# Mutations in a minibinder designed against an antitoxin SocA-like Panacea domain protein

The target, an antitoxin SocA-like Panacea domain-containing protein, had the sequence: MSGYDALNVSNNILERSFRENTPVSPMKLQKILYFAAAEYAKATGRPLLDGNFEAWQYGPVLRSVYSEFKGYGARPITSYSTDARGVASIIREDQDPALATVLDKVWRGTKGRSAVELSRDTHAPGSAWSSAYRRGGNSRIDFDDMRSDESYVPLLGFNA

The starting design, a 64-residue minibinder, had the sequence: VVIIRERGLPDEVLEEIAELQLPVTVERDGDETTITVRPDLDDPDDVRLLASILERIAAARRAR

Predicted starting complex, target first:
């Protein structure tokens, strides 16, 4: 079963960012999405996102999300992703309690952290990123490796 | 593909470049840093990001 559109899930994260006045740059968004995907996989056994993270030098990246937000450079994202008609969509969290729980947990653990700190957290020993990065060529991060990856969990405080 | 070779580039400059998220590969050999950038030159955002990288390196060079 394929997951949600990554740009729509990005909007769920950006909604929190805008509501709490807590900036999210394109690089930070990528890391939040990765941690959410890994936690959702653990909670449900299913992929959160329709697409594959690649192991870039500075952490996991979804290309569709990169292409959408790269115009911001390192600046905070200030607008939702929209479709061709200008309509922004989010995933209905009341229809997927696991998603709601995962997004809230990951947001709490990441919102006060910098993009560089979160990038380091994806590089922790035994991480799914490190396995894919050793294969070279911006290799795809394997779903089962991502689901099994516990390396970031204590760094983001999920056991508190 | 754009290849930039620079000596004595501070780590803080590399972190600034990394946050731009343009696809880059950064390699160090001693004090020499090689930055390989793979922009889509038909994309104005990629061209702008590449220009930002080049200016940041030039600014670092002027400060030394």
């Amino acid at each position: 079963m394929s997951g949600y559109d990554a740009l729509n899930v990005s909007n769920n994260i950006l909604e929190r960012s805008f509501r709490e006045n807590t900036p999210v740059s394109p690089m930070k968004l990528q890391k939040i999405l990765y941690f959410a995907a890994a936690e959702y996989a653990k909670a449900t056994g299913r992929p959160l996102l329709d697409g594959n993270f690649e192991a870039w030098q500075y952490g996991p990246v979804l290309r569709s999300v990169y292409s959408e937000f790269k115009g911001y450079g390192a600046r905070p994202i200030t607008s939702y992703s929209t479709d061709a008609r200008g309509v922004a969509s989010i995933i209905r969290e009341d229809q997927d309690p696991a998603l709601a729980t995962v997004l809230d947990k990951v947001w709490r653990g990441t919102k006060g952290r910098s993009a560089v700190e979160l990038s380091r957290d994806t590089h922790a020993p035994g991480s799914a990123w490190s396995s894919a990065y050793r294969r070279g060529g911006n290799s795809r991060i394997d779903f089962d490796d991502m689901r099994s990856d516990e390396s970031y969990v204590p760094l983001l405080g999920f056991n508190a | 593909v754009v290849i930039i070779r620079e000596r004595g580039l501070p780590d803080e400059v590399l972190e600034e470049i990394a946050e731009l998220q343009l696809p880059v590969t950064v390699e160090r050999d001693g004090d020499e840093t090689t930055i390989t950038v793979r922009p889509d030159l038909d994309d104005p955002d990629d061209v702008r990001l590449l220009a930002s990288i080049l200016e940041r390196i030039a600014a670092a060079r002027r400060a030394r």

The target site comprised helical residues M27, R63, Y66, K70, G71, A115, V116, R120 and Y133, and loop residues S25, W56, Q57, Y58, G73, A74, G136, G137 and N138. All structures and effects on binding were computed, reflecting a model's assessment of the interface rather than any measurement. Each mutant was made from the best design so far, the current lead, and compared with it. Mutations always refer to the binder. The starting design could not be placed reliably on the target.

## Strand 2 and the flanking helices

The V26M+D45Q+L49V mutant, altered in strand 2 and helix 2, was a poorer predicted binder than the starting design. Neither had a dependable position on the target, so contacts could not explain the difference.

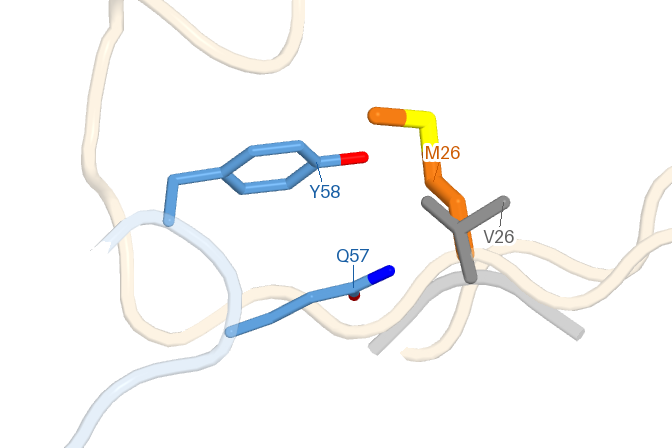
Close-up of V26M near target Q57 and Y58, with the old side chain in gray, the new one in orange and target residues in blue. Only one of the repeated predictions is pictured each time, with dashes for its possible hydrogen bonds; the text follows the consensus of the predictions, so the two can differ.

V26I left predicted binding essentially unchanged. Isoleucine preserved the branched, strand-favoring character of valine, and the binder's placement remained uncertain. The starting design stayed the lead.

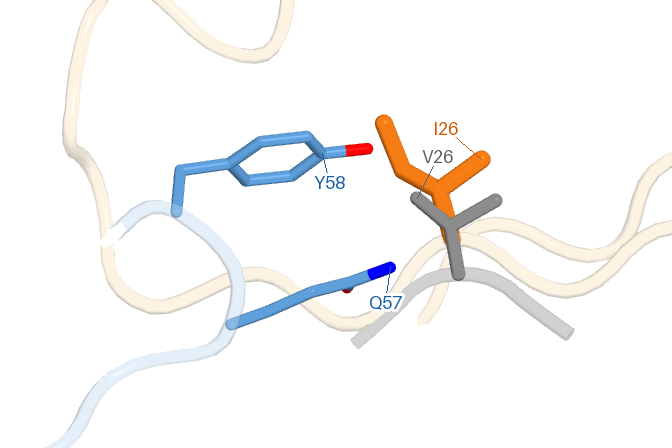
V26I with target Q57 and Y58.

With E15D+Q21F+I53V, predicted binding improved, and a defined interface emerged. D15, in helix 1, lay against target V116 and formed a salt bridge with target R120. F21, in the following loop, nestled among target P26, M27, Q30, V61 and Y66, a largely nonpolar patch suited to an aromatic ring, while its backbone hydrogen-bonded to that tyrosine. V53, in helix 2, had no consistent contact. The individual contributions were not separable, and all three mutations entered the current lead.

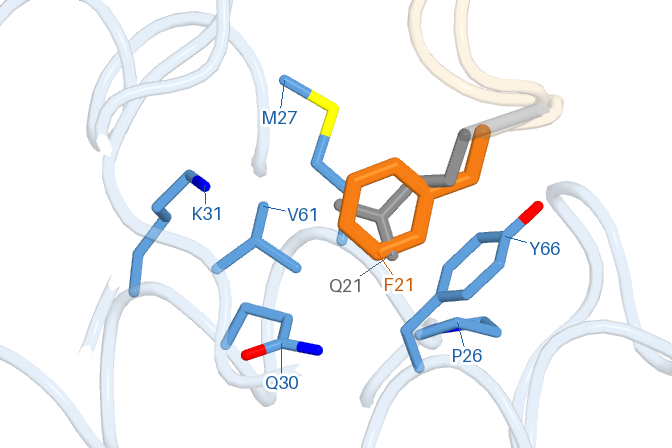
Q21F with target P26, M27, Q30, K31, V61 and Y66.

E19W+L20Y, in helix 1, was predicted to bind more weakly. E19 had rested against target M27, A115 and V116, and L20 had grazed target G73 and A74. The mutant lost its defined placement, perhaps because two large rings were hard to accommodate there.

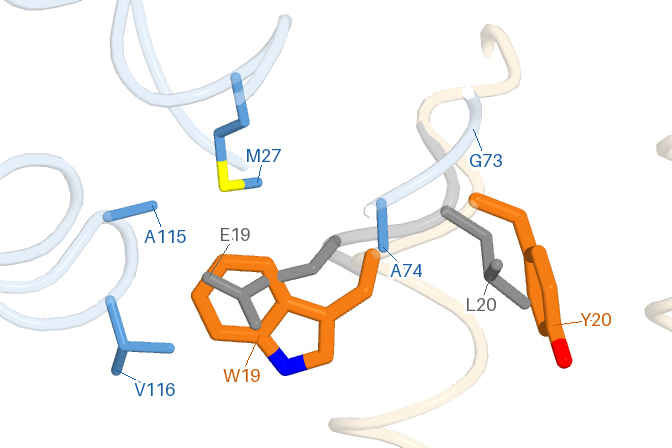
E19W+L20Y with target M27, G73, A74, A115 and V116.

D46P reduced predicted binding. In helix 2, D46 had formed a salt bridge with target K70, whereas the mutant could not be positioned with confidence. Proline removed the negative charge and may also have distorted the helix.

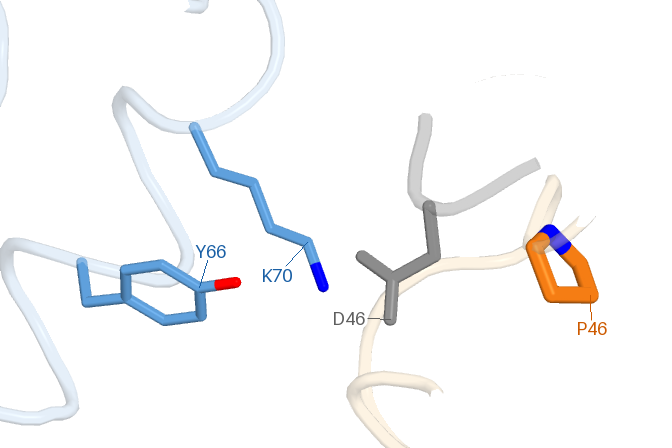
D46P, superimposed on the earlier design's pose, with target Y66 and K70.

## Strand 2 and the target's W56–Y58 loop

T25R+R38E was a better predicted binder and became the current lead. Strand residue 25 only brushed target Q57 both before and after, and loop residue 38 had no persistent contact in either form. The contacts at this stage therefore did not account for the gain.

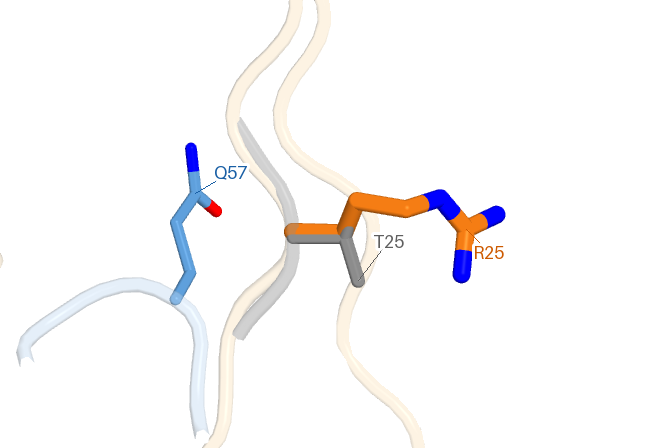
T25R with target Q57.

V24L made little difference to predicted affinity and was not retained. Both side chains made only glancing contact with target Q57 and Y58, so the larger hydrocarbon apparently found nothing further to bury.

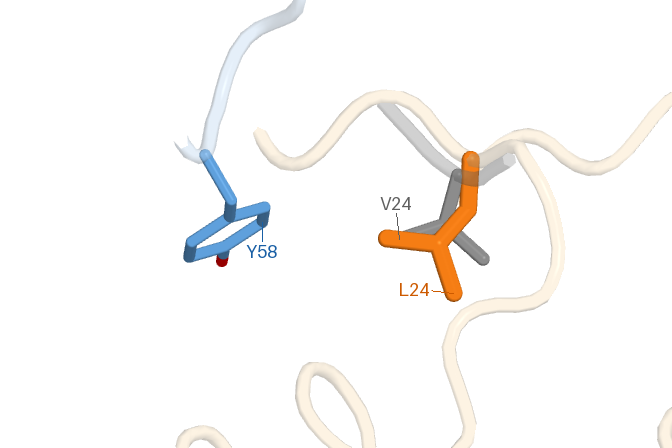
V24L with target Y58.

V26M, now tested alone, was predicted to bind about as well as the current lead and was set aside. Like valine, methionine lay against target Y58 and hydrogen-bonded to target Q57 through its backbone, an interaction that required no particular side chain.

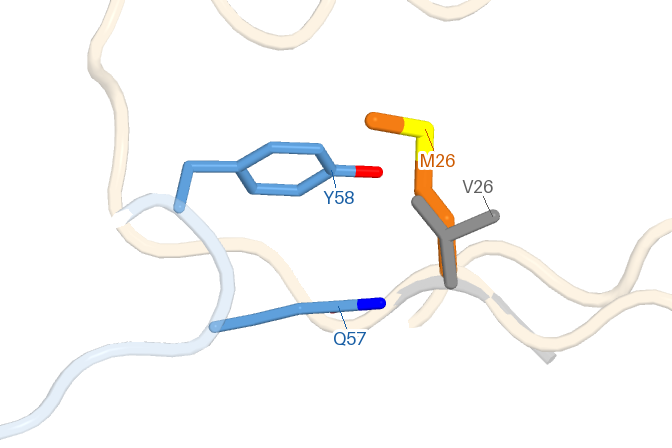
V26M with target Q57 and Y58.

Predicted affinity decreased with V26R. Arginine kept the backbone bond to target Q57 and the contact with target Y58, and even added a hydrogen bond to the latter, so the contacts did not explain the decline. Since isoleucine and methionine had been tolerated, a charge at this position may have cost more than the new bond returned.

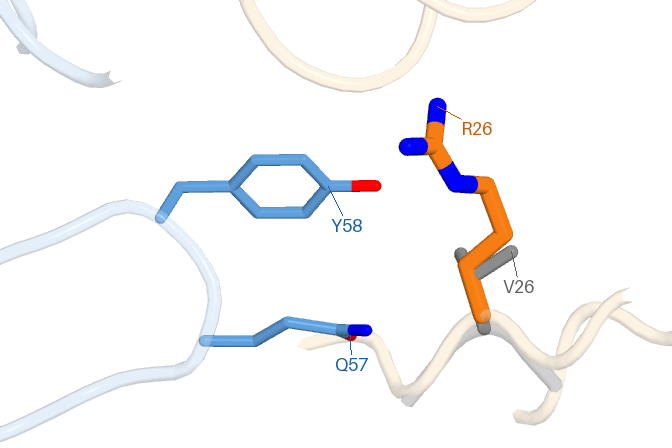
V26R with target Q57 and Y58.

## Helix 1 and the adjoining loop

L22P was predicted to bind much more tightly. In the loop before strand 2, leucine had only skimmed target Y66, whereas proline sat against target M27, W56 and Y66. Its ring suited these nonpolar and aromatic surfaces and probably stiffened the loop.

The neighboring residues also adjusted. Binder E19 gained a hydrogen bond to target S25, binder L20 settled against target A74, and binder V24 against target Y58, while binder F21 withdrew from target P26, M27 and Q30. L22P was carried forward.

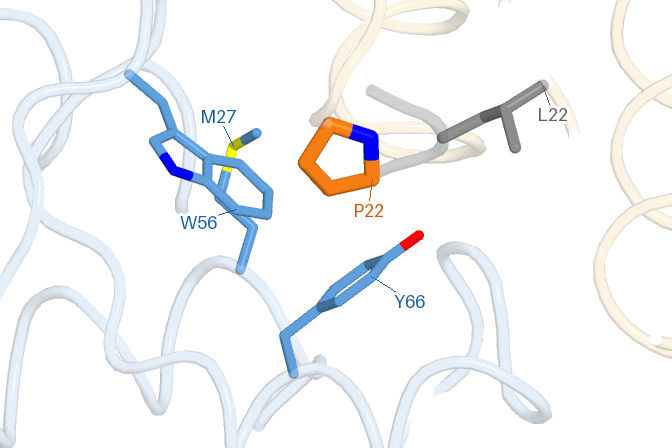
L22P with target M27, W56 and Y66.

L20F gave a poorer predicted binder. Both side chains contacted target A74, so the larger ring gained no new partner, although the contacts revealed no specific penalty. Together with the earlier mutant containing L20Y, this suggested that aromatic bulk was unhelpful at this end of helix 1.

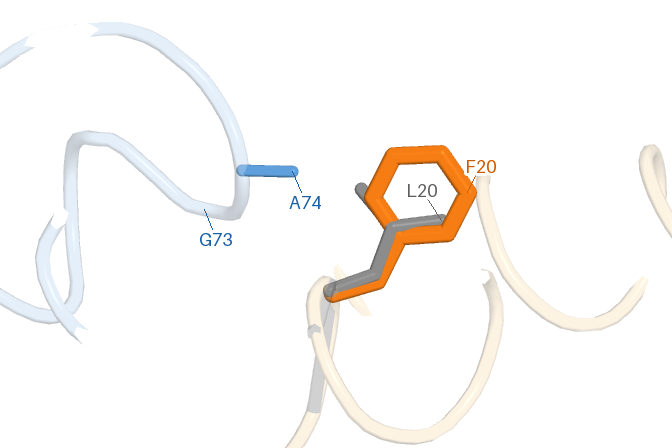
L20F with target G73 and A74.

For A18E+R25S+L49W, predicted binding was sharply reduced, and no reliable binding mode remained. Binder A18 had lain against target Y58, R25 had been at the fringe of target Q57, and L49 had lightly touched target K70 and G73. A charged group beside the tyrosine or a bulky indole on helix 2 could each have disrupted the fit, but neither was tested alone.

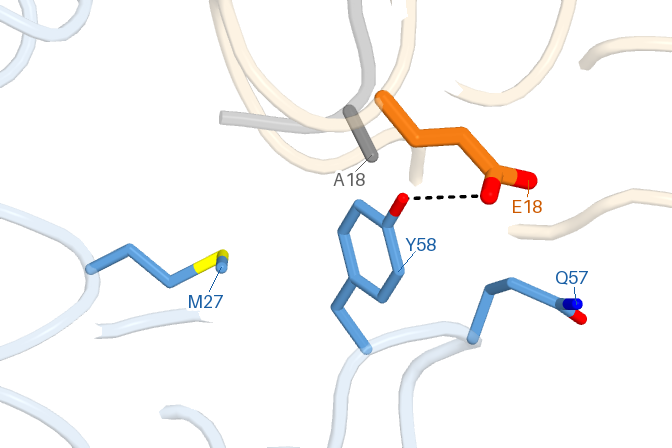
A18E with target M27, Q57 and Y58.

E19R+R25K+D46G was predicted to bind far worse and likewise had no settled placement. E19 had hydrogen-bonded to target S25 and contacted target M27 and A74, R25 had brushed target Q57, and D46 had paired with target K70. Losing both carboxylates plausibly mattered more than the conservative change to lysine, and glycine may also have loosened helix 2.

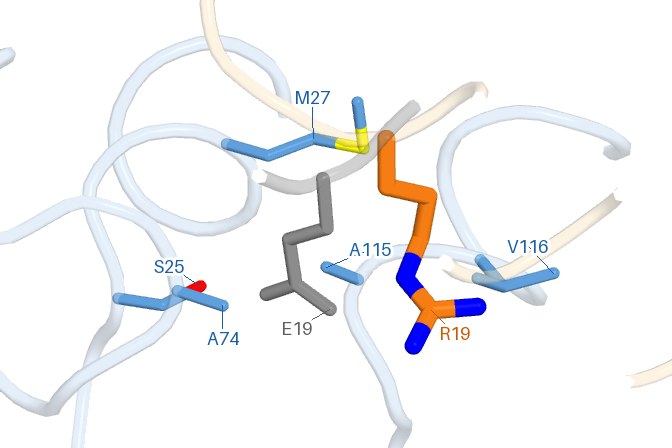
E19R, overlaid on the earlier design's pose, with target S25, M27, A74, A115 and V116.

## The strand edge and surrounding polar contacts

V24T increased predicted affinity and was adopted into the current lead. Valine had rested against target Y58, whereas threonine contacted target W56 and N138 and formed a main-chain hydrogen bond with target Q57. Binder P23 moved from target W56 and Y66 to target Y58 and also paired with the target Q57 backbone. Binder D15 gained a hydrogen bond to target Y58, while binder L20 left target A74.

Threonine retained valine's branched shape but added polarity. This may have suited the surroundings of target N138 and allowed the two backbones to align, which neither valine nor leucine had achieved.

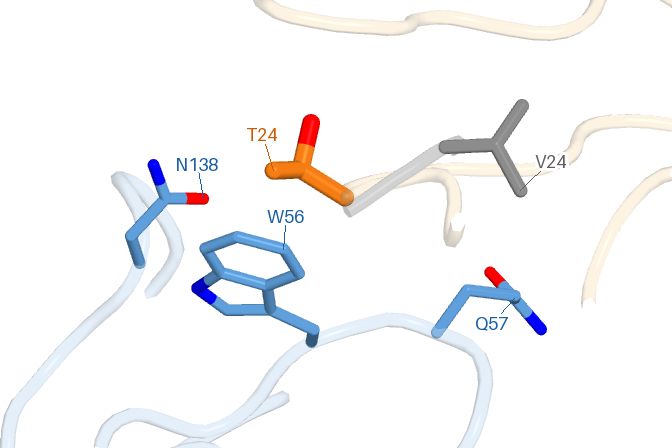
V24T with target W56, Q57 and N138, the old binder superimposed on the new pose.

D15L+L49M was a much poorer predicted binder. L15 still contacted target Y58 and V116, but could make neither aspartate's hydrogen bond to the tyrosine nor its salt bridge with target R120. L49 had lain against target G73, whereas M49 only grazed target K70.

Elsewhere, binder R25 lost a hydrogen bond to target Y133, binder D45 lost contact with target G71, and binder R48 lost its hydrogen bond to that glycine's backbone. Both helices thus appeared less well anchored, although the responsibility could not be divided between the mutations.

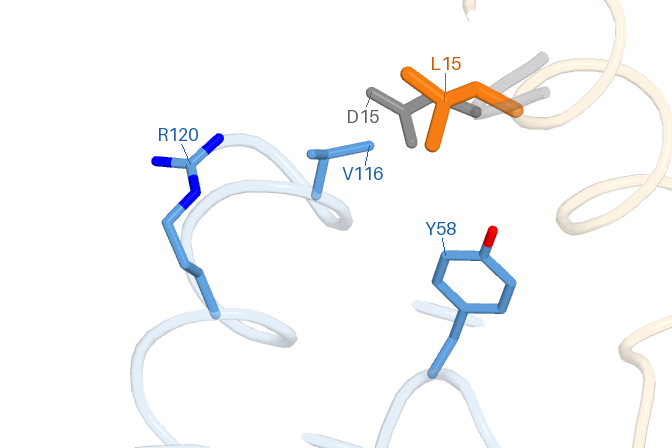
D15L with target Y58, V116 and R120.

Predicted binding was about the same with E12S, which was not kept. Neither residue at this helix 1 position engaged the target consistently, so the charge there seemed dispensable.

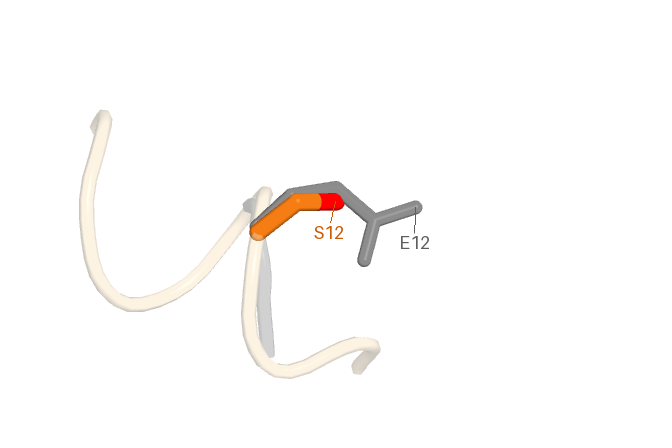
E12S, with no target residue near enough to be drawn.

The V1N+T24L+L41F mutant was predicted to bind more weakly. Loop positions 1 and 41 stayed clear of the target. L24 made only marginal contact with target Q57 and Y58, giving up threonine's backbone bond and its contacts with target W56 and N138. Binder P23 lost its own backbone pairing and returned to target W56 and Y66, binder L20 returned to target A74, and binder D15 lost its bond to target Y58. This reversal of the V24T rearrangement pointed to T24L as the likely cause, without isolating it.

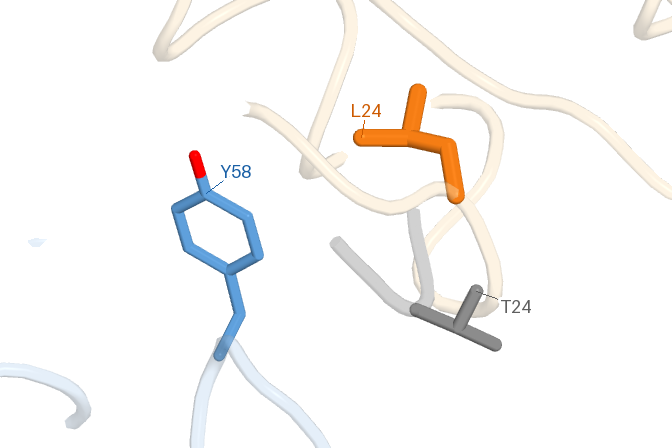
T24L with target Y58, the old binder overlaid on the new pose.

With E19I+D43P+R48E, predicted affinity decreased steeply, and the binder's position became uncertain. E19 had hydrogen-bonded to target S25 while contacting target M27, A74 and A115. Loop residue D43 had formed a salt bridge with target K70, and R48, in helix 2, had donated a hydrogen bond to the target G71 backbone. None of the replacements could supply the same polar interaction, which probably accounted for their combined cost.

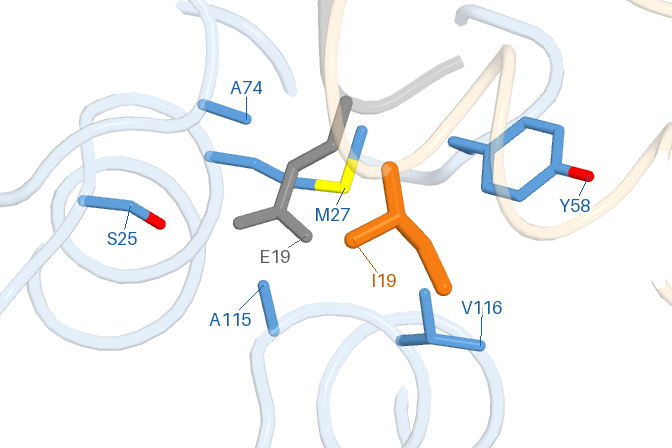
E19I, placed on the earlier design's pose, with target S25, M27, Y58, A74, A115 and V116.

## Requirements of the site

The best design carried E15D+Q21F+L22P+V24T+T25R+R38E+I53V. It had a confidently modelled interface and was a far better predicted binder than the starting design.

Its sequence was: VVIIRERGLPDEVLDEIAELFPPTRVERDGDETTITVEPDLDDPDDVRLLASVLERIAAARRAR

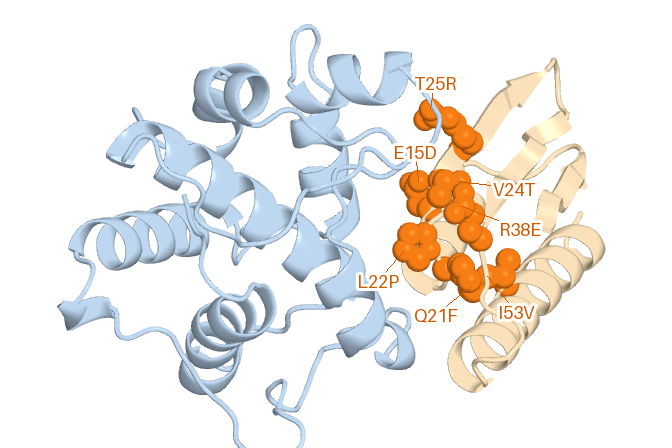
The whole final complex, with the target in pale blue, the binder in pale orange and side chains that differ from the start as orange spheres.

At the center of the interface, the predictions favored a compact proline at binder position 22, against target M27, W56 and Y66, and a small polar threonine at 24. These were the two gains traced to single mutations. Binder P23, T24 and V26 hydrogen-bonded through their backbones to target Q57, and position 26 tolerated nonpolar side chains.

Around this center, the favored design matched the target's charges and polar groups, although most of these positions were varied only in combination. Binder D15 paired with target R120 and Y58, binder E19 with target S25, and binder D43 and D46 with target K70. Binder R48 reached the target G71 backbone, while A18 and L49 supplied nonpolar contacts with target Y58 and G73, respectively. In the final model, binder R25 hydrogen-bonded to target Y133, and binder E38 engaged target R63 and N138. F21 and V53 were retained without notable contacts.

The predictions disfavored an aromatic ring at 20, arginine at 26 and proline at 46. They also went against combinations that removed the acids at 15, 19, 43 or 46, enlarged residues 18 or 49, or replaced T24 with leucine.